# An antibody Fv against the archaeal UPF0201 protein IPdc08_01048

Let me begin with a tryptophan. It sat on a helix of our target, the archaeal UPF0201 protein IPdc08_01048, in a site it shared with an isoleucine, a valine and many charged side chains.

Here is the target: MKISLKAVIYPTENSEKVSKAVKNIFPDLKLEVEKRKGYSVIKGKAKEIKALEKLYKMLRKEKILDTARNALMRTKQEDKVFFTINKQAAYVGRLNFSVESTLGAIEVEIEDGNIDVFIDWLAPETFEGKEI

And here is the starting antibody: VH: DVQLQESGPSLVKPSQTLSLTCSVTGDSNFDSGWSWIRKFPGNRLEYMGYVDDDGDTYYNPSLKSRISITRDTSKNQYYLDLNSVTTEDTATYYCANLQGYYWGQGTLVTVSA VL: DIVLTQSPATLSVTPGNSVSLSCRASQSVSMFLHWYQQKSHESPRLLIKFATTRESGIPSRFSGSGSGTDFTLSINSVETEDFGMYFCQQLFDLPYTFGGGTKLEIK

Computed backbone of the complex, before any changes:
Amino acid sequence: MKISLKAVIYPTENSEKVSKAVKNIFPDLKLEVEKRKGYSVIKGKAKEIKALEKLYKMLRKEKILDTARNALMRTKQEDKVFFTINKQAAYVGRLNFSVESTLGAIEVEIEDGNIDVFIDWLAPETFEGKEI
Amino acid sequence: DVQLQESGPSLVKPSQTLSLTCSVTGDSNFDSGWSWIRKFPGNRLEYMGYVDDDGDTYYNPSLKSRISITRDTSKNQYYLDLNSVTTEDTATYYCANLQGYYWGQGTLVTVSA
Amino acid sequence: DIVLTQSPATLSVTPGNSVSLSCRASQSVSMFLHWYQQKSHESPRLLIKFATTRESGIPSRFSGSGSGTDFTLSINSVETEDFGMYFCQQLFDLPYTFGGGTKLEIK
């Protein structure tokens, strides 16, 4: 499994707040900040599924498994999925898969040889609001 | 289908570097990395580490800085180097893909004076 | 490190009987657990992936169950070719540790 994360830090944003937004969802991810001309980029990588444990728990607590599954299925390729998390929601400890923000999103890519098993683990099908 | 074959010396002296090669053949389009695992006398298995398709590595902290895993993408070969070996490093060494679906046949390495 | 404890260490069985092998994790590994068979002088053979999914070509008498911390490999009507070592491995967190094994032997 390979987990890759990217978030842009715009000039009007505080880098510590963007880092906190990422850490609220991915607390075990090591982050590097790359400076660009006029902005910065936070990057993170992990190889182990444990790095997604917080996300797994939050999806269930906030009861948004169907929303998350739809986001993953829309982007599914042979061995990859891609999704985005709203930075402002993440900063306050909430999950939102909307990308409608002038400040961009937390971009996440997951690559695995068993991507369907991963999707079913993270965001299983539900029936009447319960996992099946 | 993927096939793996370990190669290298079967006997290494204490304090030397153990060097093994894993040769990979077949279709590996969905493999994301290659691992080294060893089995000690008494049937204990130890996960040693991996190298992935980006060249990133993981090493088990139990091996400290003695281990190095590298790759040659042009030859489809993966290498294990274990420095400063002792008789406690006597084991059968396996290479495997990261997911554990494909394993080599293993090679017994004896560390003896 | 996540410790996997397999029990029993040795299991003696008459062919035709059914057995269950246990693997317990020191913390949750969700469903990220594989089962392997290893016969003398052979490499490990993947039997069950992700706790419950039988690998292609594995006889239906093998089945896996469990999630989280407690996992079971079941062999219905053991055959003589089933004798050997059985290992579990977790793939939840690095290092991807193995259990100590269960030896399945003829009674």
């Amino acid at each position: 499994m390979k987990i890759s994360l990217k978030a842009v830090i715009y000039p009007t944003e505080n880098s510590e707040k963007v880092s906190k937004a990422v850490k609220n969802i991915f607390p075990d991810l090591k982050l590097e900040v790359e400076k660009r001309k006029g902005y910065s980029v936070i990057k993170g990588k992990a190889k182990e599924i444990k790095a997604l444990e917080k996300l797994y728990k939050m999806l269930r607590k906030e009861k948004i498994l169907d929303t998350a599954r739809n986001a993953l299925m829309r982007t599914k390729q042979e061995d990859k999925v891609f999704f985005t998390i709203n930075k402002q929601a993440a900063y306050v400890g909430r999950l939102n898969f909307s990308v409608e923000s002038t400040l961009g999103a937390i971009e996440v890519e997951i690559e695995d040889g068993n991507i369907d098993v991963f999707i079913d683990w993270l965001a299983p099908e539900t029936f009447e609001g319960k996992e099946i | 289908d993927v096939q793996l074959q370990e190669s290298g010396p079967s006997l290494v002296k204490p304090s030397q570097t153990l060097s093994l090669t894993c040769s990979v053949t077949g279709d590996s389009n969905f493999d994301s990395g290659w691992s080294w695992i060893r089995k000690f006398p008494g049937n204990r298995l130890e996960y040693m580490g991996y190298v992935d398709d980006d060249g990133d590595t993981y090493y088990n902290p139990s091996l400290k800085s003695r281990i190095s895993i590298t790759r040659d993408t042009s030859k489809n070969q993966y290498y294990l180097d274990l420095n400063s070996v002792t008789t406690e490093d006597t084991a059968t060494y396996y290479c495997a893909n990261l997911q554990g679906y494909y394993w080599g046949q293993g090679t017994l390495v004896t560390v003896s004076a | 490190d996540i410790v996997l404890t397999q029990s029993p260490a040795t299991l003696s069985v008459t062919p035709g009987n059914s057995v269950s092998l246990s693997c317990r994790a020191s913390q949750s590994v969700s469903m990220f657990l594989h089962w392997y068979q290893q016969k003398s002088h052979e490499s490990p053979r993947l039997l069950i992936k992700f706790a419950t999914t039988r690998e292609s070509g594995i006889p239906s008498r093998f089945s896996g169950s469990g999630s989280g911390t407690d996992f079971t490999l079941s062999i219905n009507s053991v055959e003589t070719e089933d004798f050997g070592m059985y290992f579990c491995q977790q793939l939840f967190d690095l290092p991807y540790t193995f259990g100590g094994g269960t030896k399945l032997e003829i009674k």

Everything I say about structures and binding comes from computed predictions, with nothing measured. Antibody residues are marked VH or VL, unmarked residues belong to the target, and numbering runs sequentially along each chain. Each mutant was built from the running best and compared with it.

## 1. VL Phe32→Leu

VL Phe32, in CDR-L1, rested against the target's Ile49 and Trp121. With leucine there, binding was predicted to be far poorer. The mutant could not be placed reliably, so I can only infer that a smaller side chain failed to span those two hydrophobic residues. Phenylalanine stayed.

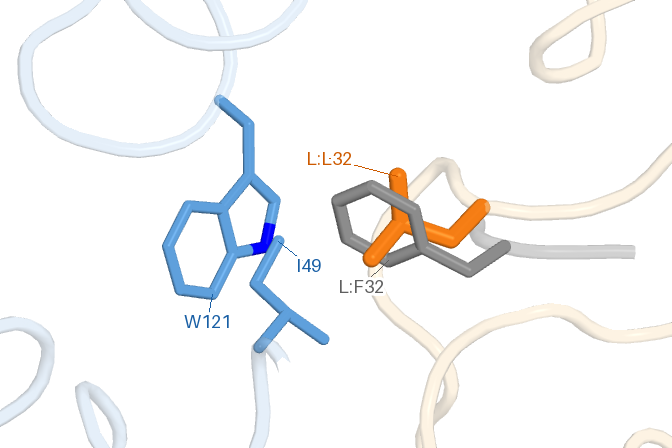
VL Phe32→Leu beside Ile49 and Trp121, with the old side chain gray, the new one orange and target residues blue. The close-ups each come from a single predicted structure, whose polar contacts are dashed; the text follows the consensus of the predictions, so the two can differ.

## 2. VL Phe32→Met

The same ring, lying against Ile49 and Trp121, next became methionine. This probably impaired binding severely, according to the modelling, and was discarded. Again no trustworthy arrangement emerged. A flexible chain was presumably a poor substitute for a rigid, flat face.

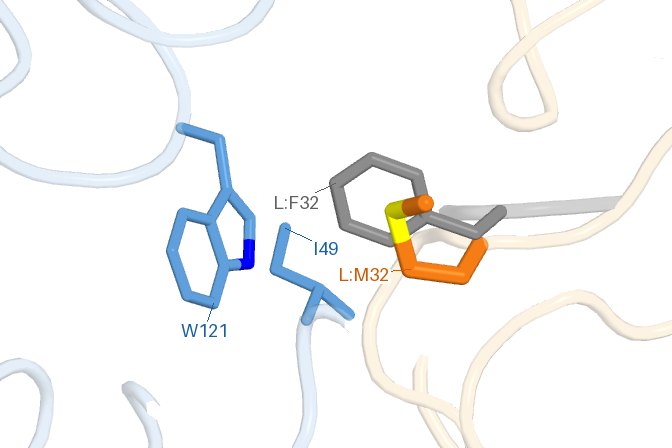
VL Phe32→Met beside Ile49 and Trp121.

## 3. VL Phe32→Ile

Isoleucine then took the ring's place by Ile49 and Trp121. It was predicted to strongly disfavor complex formation, and the binding geometry was uncertain. Three hydrophobic substitutes had now failed, suggesting that aromatic shape mattered. The starting design remained the running best.

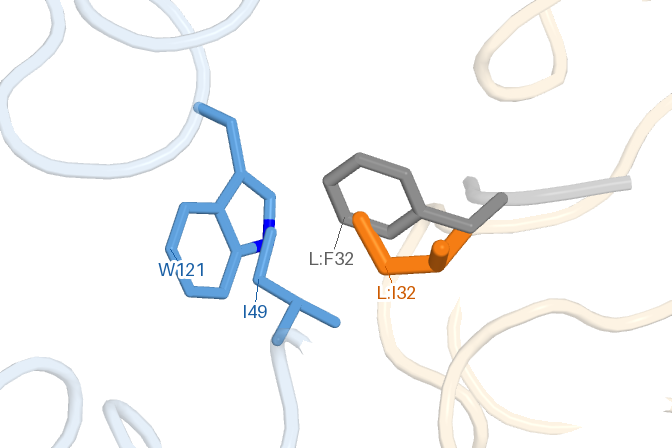
VL Phe32→Ile beside Ile49 and Trp121.

## 4. VL Asp93→Pro

In CDR-L3, VL Asp93 leaned on Lys50 and formed a salt bridge with it, although the like-charged Glu48 lay close. With proline, predicted binding went sharply downward, and aspartate was kept. There was no dependable structure to inspect. Besides removing the charge, proline may have distorted the backbone next door, where VL Phe92 hydrogen-bonded to the target.

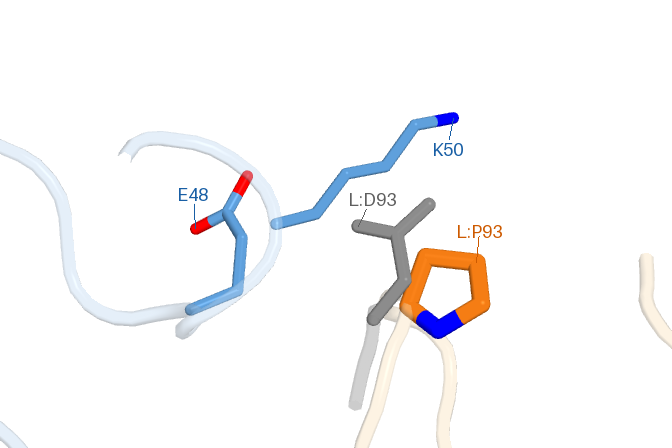
VL Asp93→Pro, overlaid on the earlier design's pose, with Glu48 and Lys50.

## 5. VL Tyr96→Phe

VL Tyr96, also in CDR-L3, only grazed Lys47 and Glu48. Owing to its replacement by phenylalanine, the modelled complex strengthened. The ring now settled against Glu48, perhaps because it no longer had a polar hydroxyl to accommodate. This mutant became the running best.

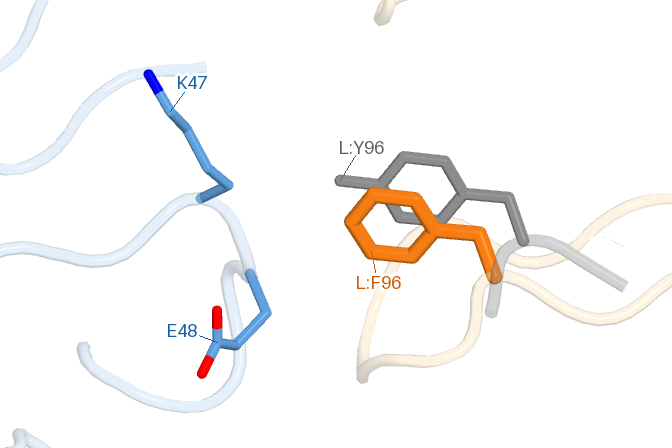
VL Tyr96→Phe near Lys47 and Glu48.

## 6. VL Phe92→Leu

VL Phe92 did two jobs in CDR-L3: it made main-chain hydrogen bonds with Ile49 and Lys50, and it pressed against both of them and Glu53. With leucine, binding was expected to be much poorer.

The hydrogen bonds survived, but only the Ile49 packing remained, so lost coverage of the helix was the likely cause. New contacts from VH Phe30 to Gly113 and from VL Lys49 to Asn114 did not compensate, and leucine was dropped.

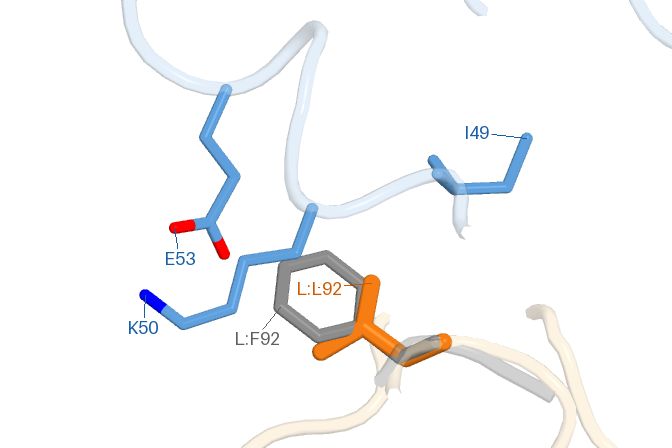
VL Phe92→Leu with Ile49, Lys50 and Glu53.

## 7. VL Met31→Ile

Back in CDR-L1, VL Met31 touched Val117 and Trp121. By the predictions, isoleucine probably improved binding a great deal, and it joined the running best.

It kept Trp121 and gave up Val117, while the framework's VL Lys49 came to lie against Asn114. A stiffer, branched side chain may have cost less to hold in place, but the contacts alone did not explain so large a gain.

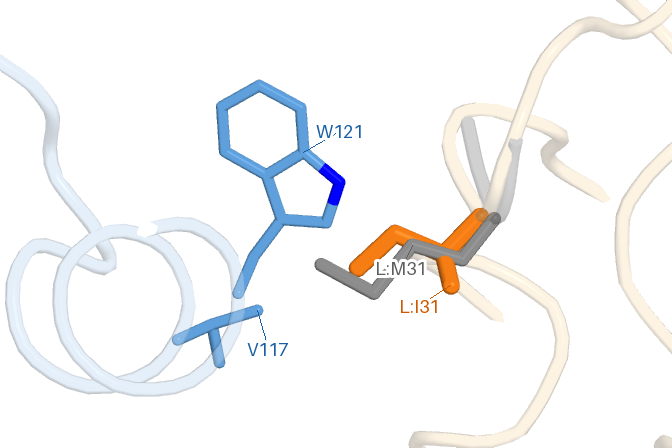
VL Met31→Ile beside Val117 and Trp121.

## 8. VL Leu94→Arg

VL Leu94, in CDR-L3, lay against Glu48. What did a positive charge do there? It likely disfavored complex formation, as computed, and leucine was retained.

Arginine kept the packing and added a salt bridge to Glu48, but also approached the target's Lys30. Elsewhere, VH Asp53 took over the Lys47 salt bridge from VH Asp52, VH Ser32 and VH Asp56 gained contacts, and VL Lys49 lost its packing with Asn114. Repulsion and rearrangement may have outweighed the new ion pair.

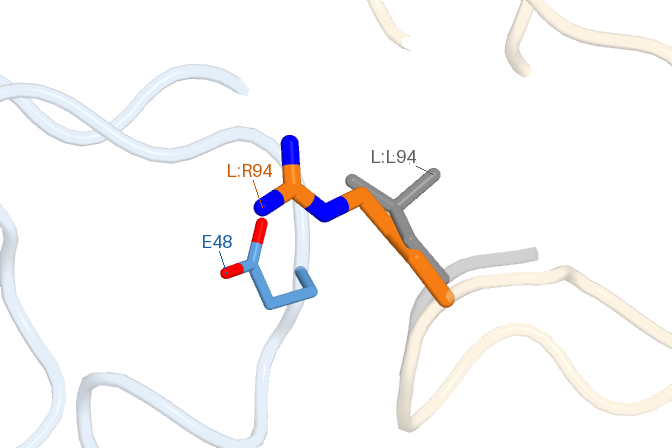
VL Leu94→Arg next to Glu48.

## 9. VH Asp56→Val

Over in CDR-H2, VH Asp56 formed a salt bridge with Lys45. For valine, the direction of predicted binding was downward. It scarcely reached Lys45, and the missing charge pair seemed the simplest explanation. Aspartate stayed.

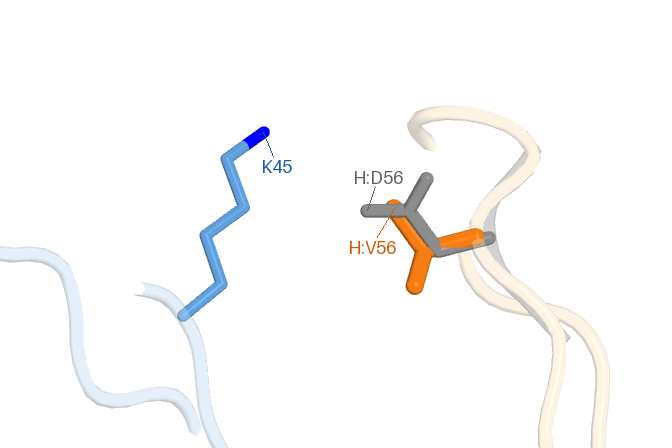
VH Asp56→Val next to Lys45.

## 10. VL Ser30→Asp

VL Ser30, in CDR-L1, hydrogen-bonded to Trp121. Owing to the aspartate replacement, the complex was predicted to weaken, and the mutant was set aside. The bond persisted and packing with Trp121 was added, so the contacts offered no explanation. Possibly a charge was costly to shield from water beside the indole.

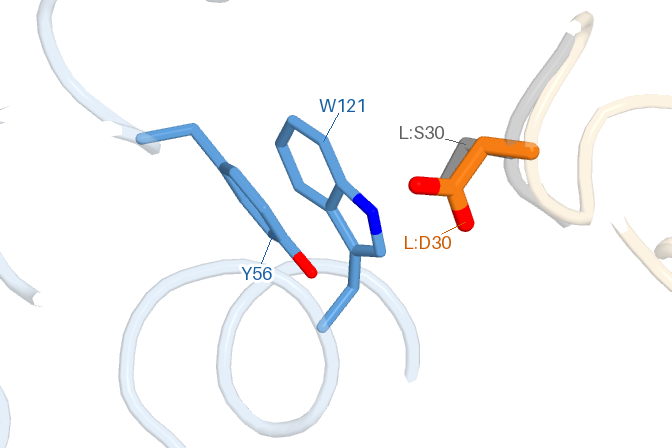
VL Ser30→Asp near Tyr56 and Trp121.

## 11. VL Ser30→Tyr

That serine, with its bond to Trp121, was then exchanged for tyrosine. With this replacement, binding was predicted to be better. Tyrosine hydrogen-bonded to Glu53 instead and nestled against Glu53, Tyr56 and Trp121. Its ring apparently covered surface beyond serine's reach, and it entered the running best.

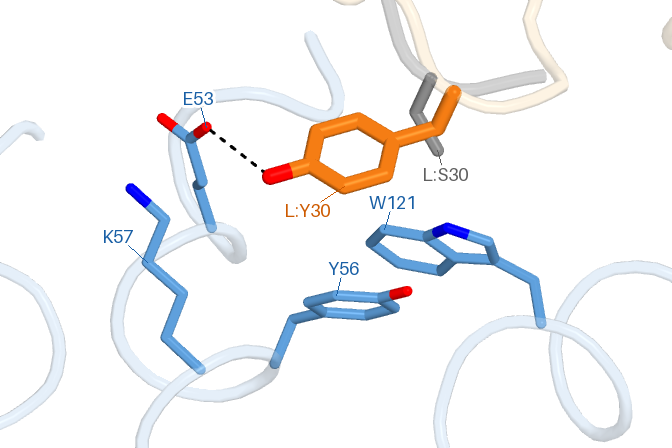
VL Ser30→Tyr with Glu53, Tyr56, Lys57 and Trp121.

## 12. VH Ser32→Asn

VH Ser32, in CDR-H1, just brushed Lys2 and Lys47. Asparagine probably made little difference to modelled binding and was not adopted. It gained packing against Lys2 and a backbone hydrogen bond with Lys47, which perhaps only repaid the interactions it lost with water.

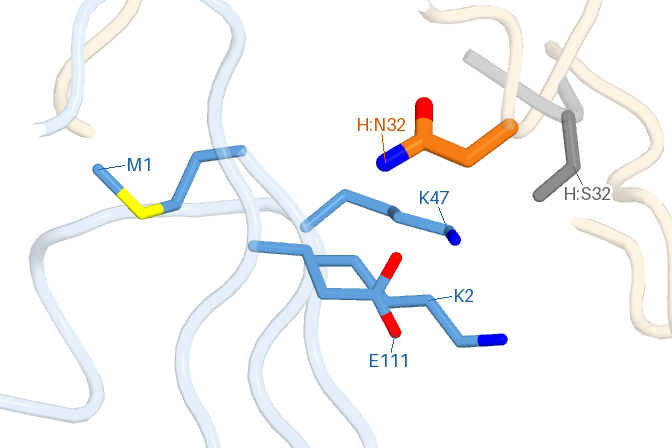
VH Ser32→Asn among Met1, Lys2, Lys47 and Glu111.

## 13. VH Gln99→Lys

In CDR-H3, VH Gln99 hydrogen-bonded to Asp112. Lysine likely left predicted complex formation about the same, so glutamine remained. The new side chain merely skimmed Asp112 and Gly113, while VH Phe30 lost its packing with Glu111 and VH Asp52 its salt bridge to Lys45. These contacts may have contributed little.

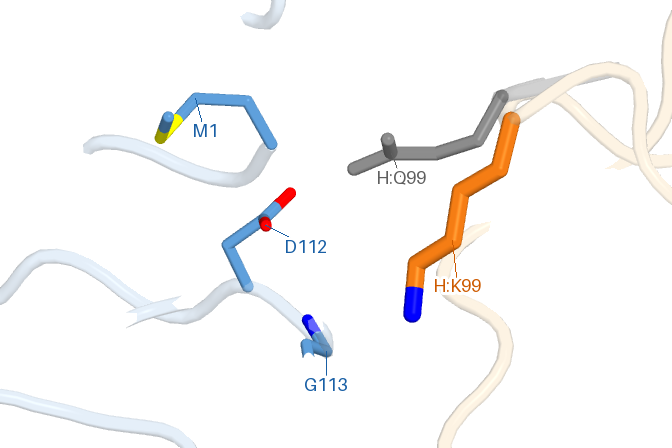
VH Gln99→Lys near Met1, Asp112 and Gly113.

## 14. VL Phe92→Trp

Recall that VL Phe92 covered Ile49, Lys50 and Glu53. With tryptophan, the modelled complex held about as before. The larger ring preserved that packing and the backbone bonds, and also reached Trp121. Phenylalanine seemingly supplied enough aromatic surface already, and it was kept.

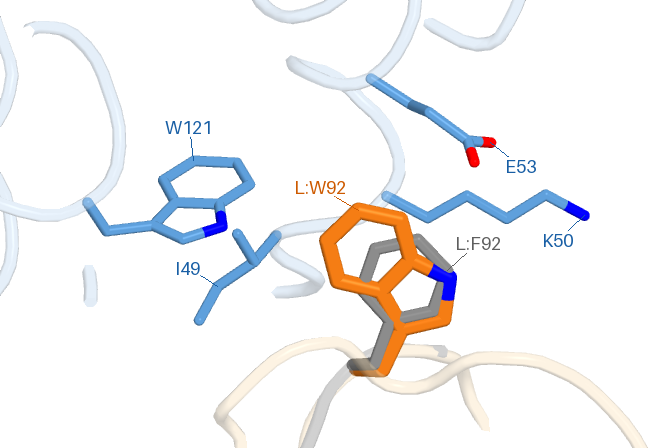
VL Phe92→Trp with Ile49, Lys50, Glu53 and Trp121.

## What this target wanted from a binder

The best design overall carried VL Ser30→Tyr + VL Met31→Ile + VL Tyr96→Phe. It was predicted to bind far better than the start, with a confidently modelled interface.

Here is its sequence: VH: DVQLQESGPSLVKPSQTLSLTCSVTGDSNFDSGWSWIRKFPGNRLEYMGYVDDDGDTYYNPSLKSRISITRDTSKNQYYLDLNSVTTEDTATYYCANLQGYYWGQGTLVTVSA VL: DIVLTQSPATLSVTPGNSVSLSCRASQSVYIFLHWYQQKSHESPRLLIKFATTRESGIPSRFSGSGSGTDFTLSINSVETEDFGMYFCQQLFDLPFTFGGGTKLEIK

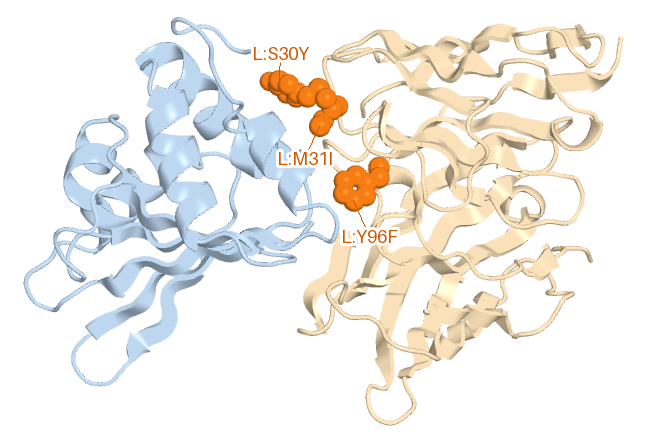
The whole final complex, with the target pale blue, the antibody pale orange and side chains that differ from the start as orange spheres.

So what should you take home? The predictions favored a fitted hydrophobic cover over Trp121 and the helix bearing Ile49: tyrosine at VL 30, isoleucine at VL 31, phenylalanine at VL 32, and an aromatic ring at VL 92, whose backbone bonded to the target's. Against Glu48, they preferred nonpolar packing from VL Leu94 and VL Phe96. Toward Lys45, they favored an acid at VH 56, among the CDR-H2 aspartates facing that lysine and Lys47.

They gave no reward for the replacements tried at VH 32 and VH 99. They argued against aliphatic substitutes for the rings at VL 32 and VL 92, against proline at VL 93, and against aspartate at VL 30 or arginine at VL 94, even though both charged residues added contacts.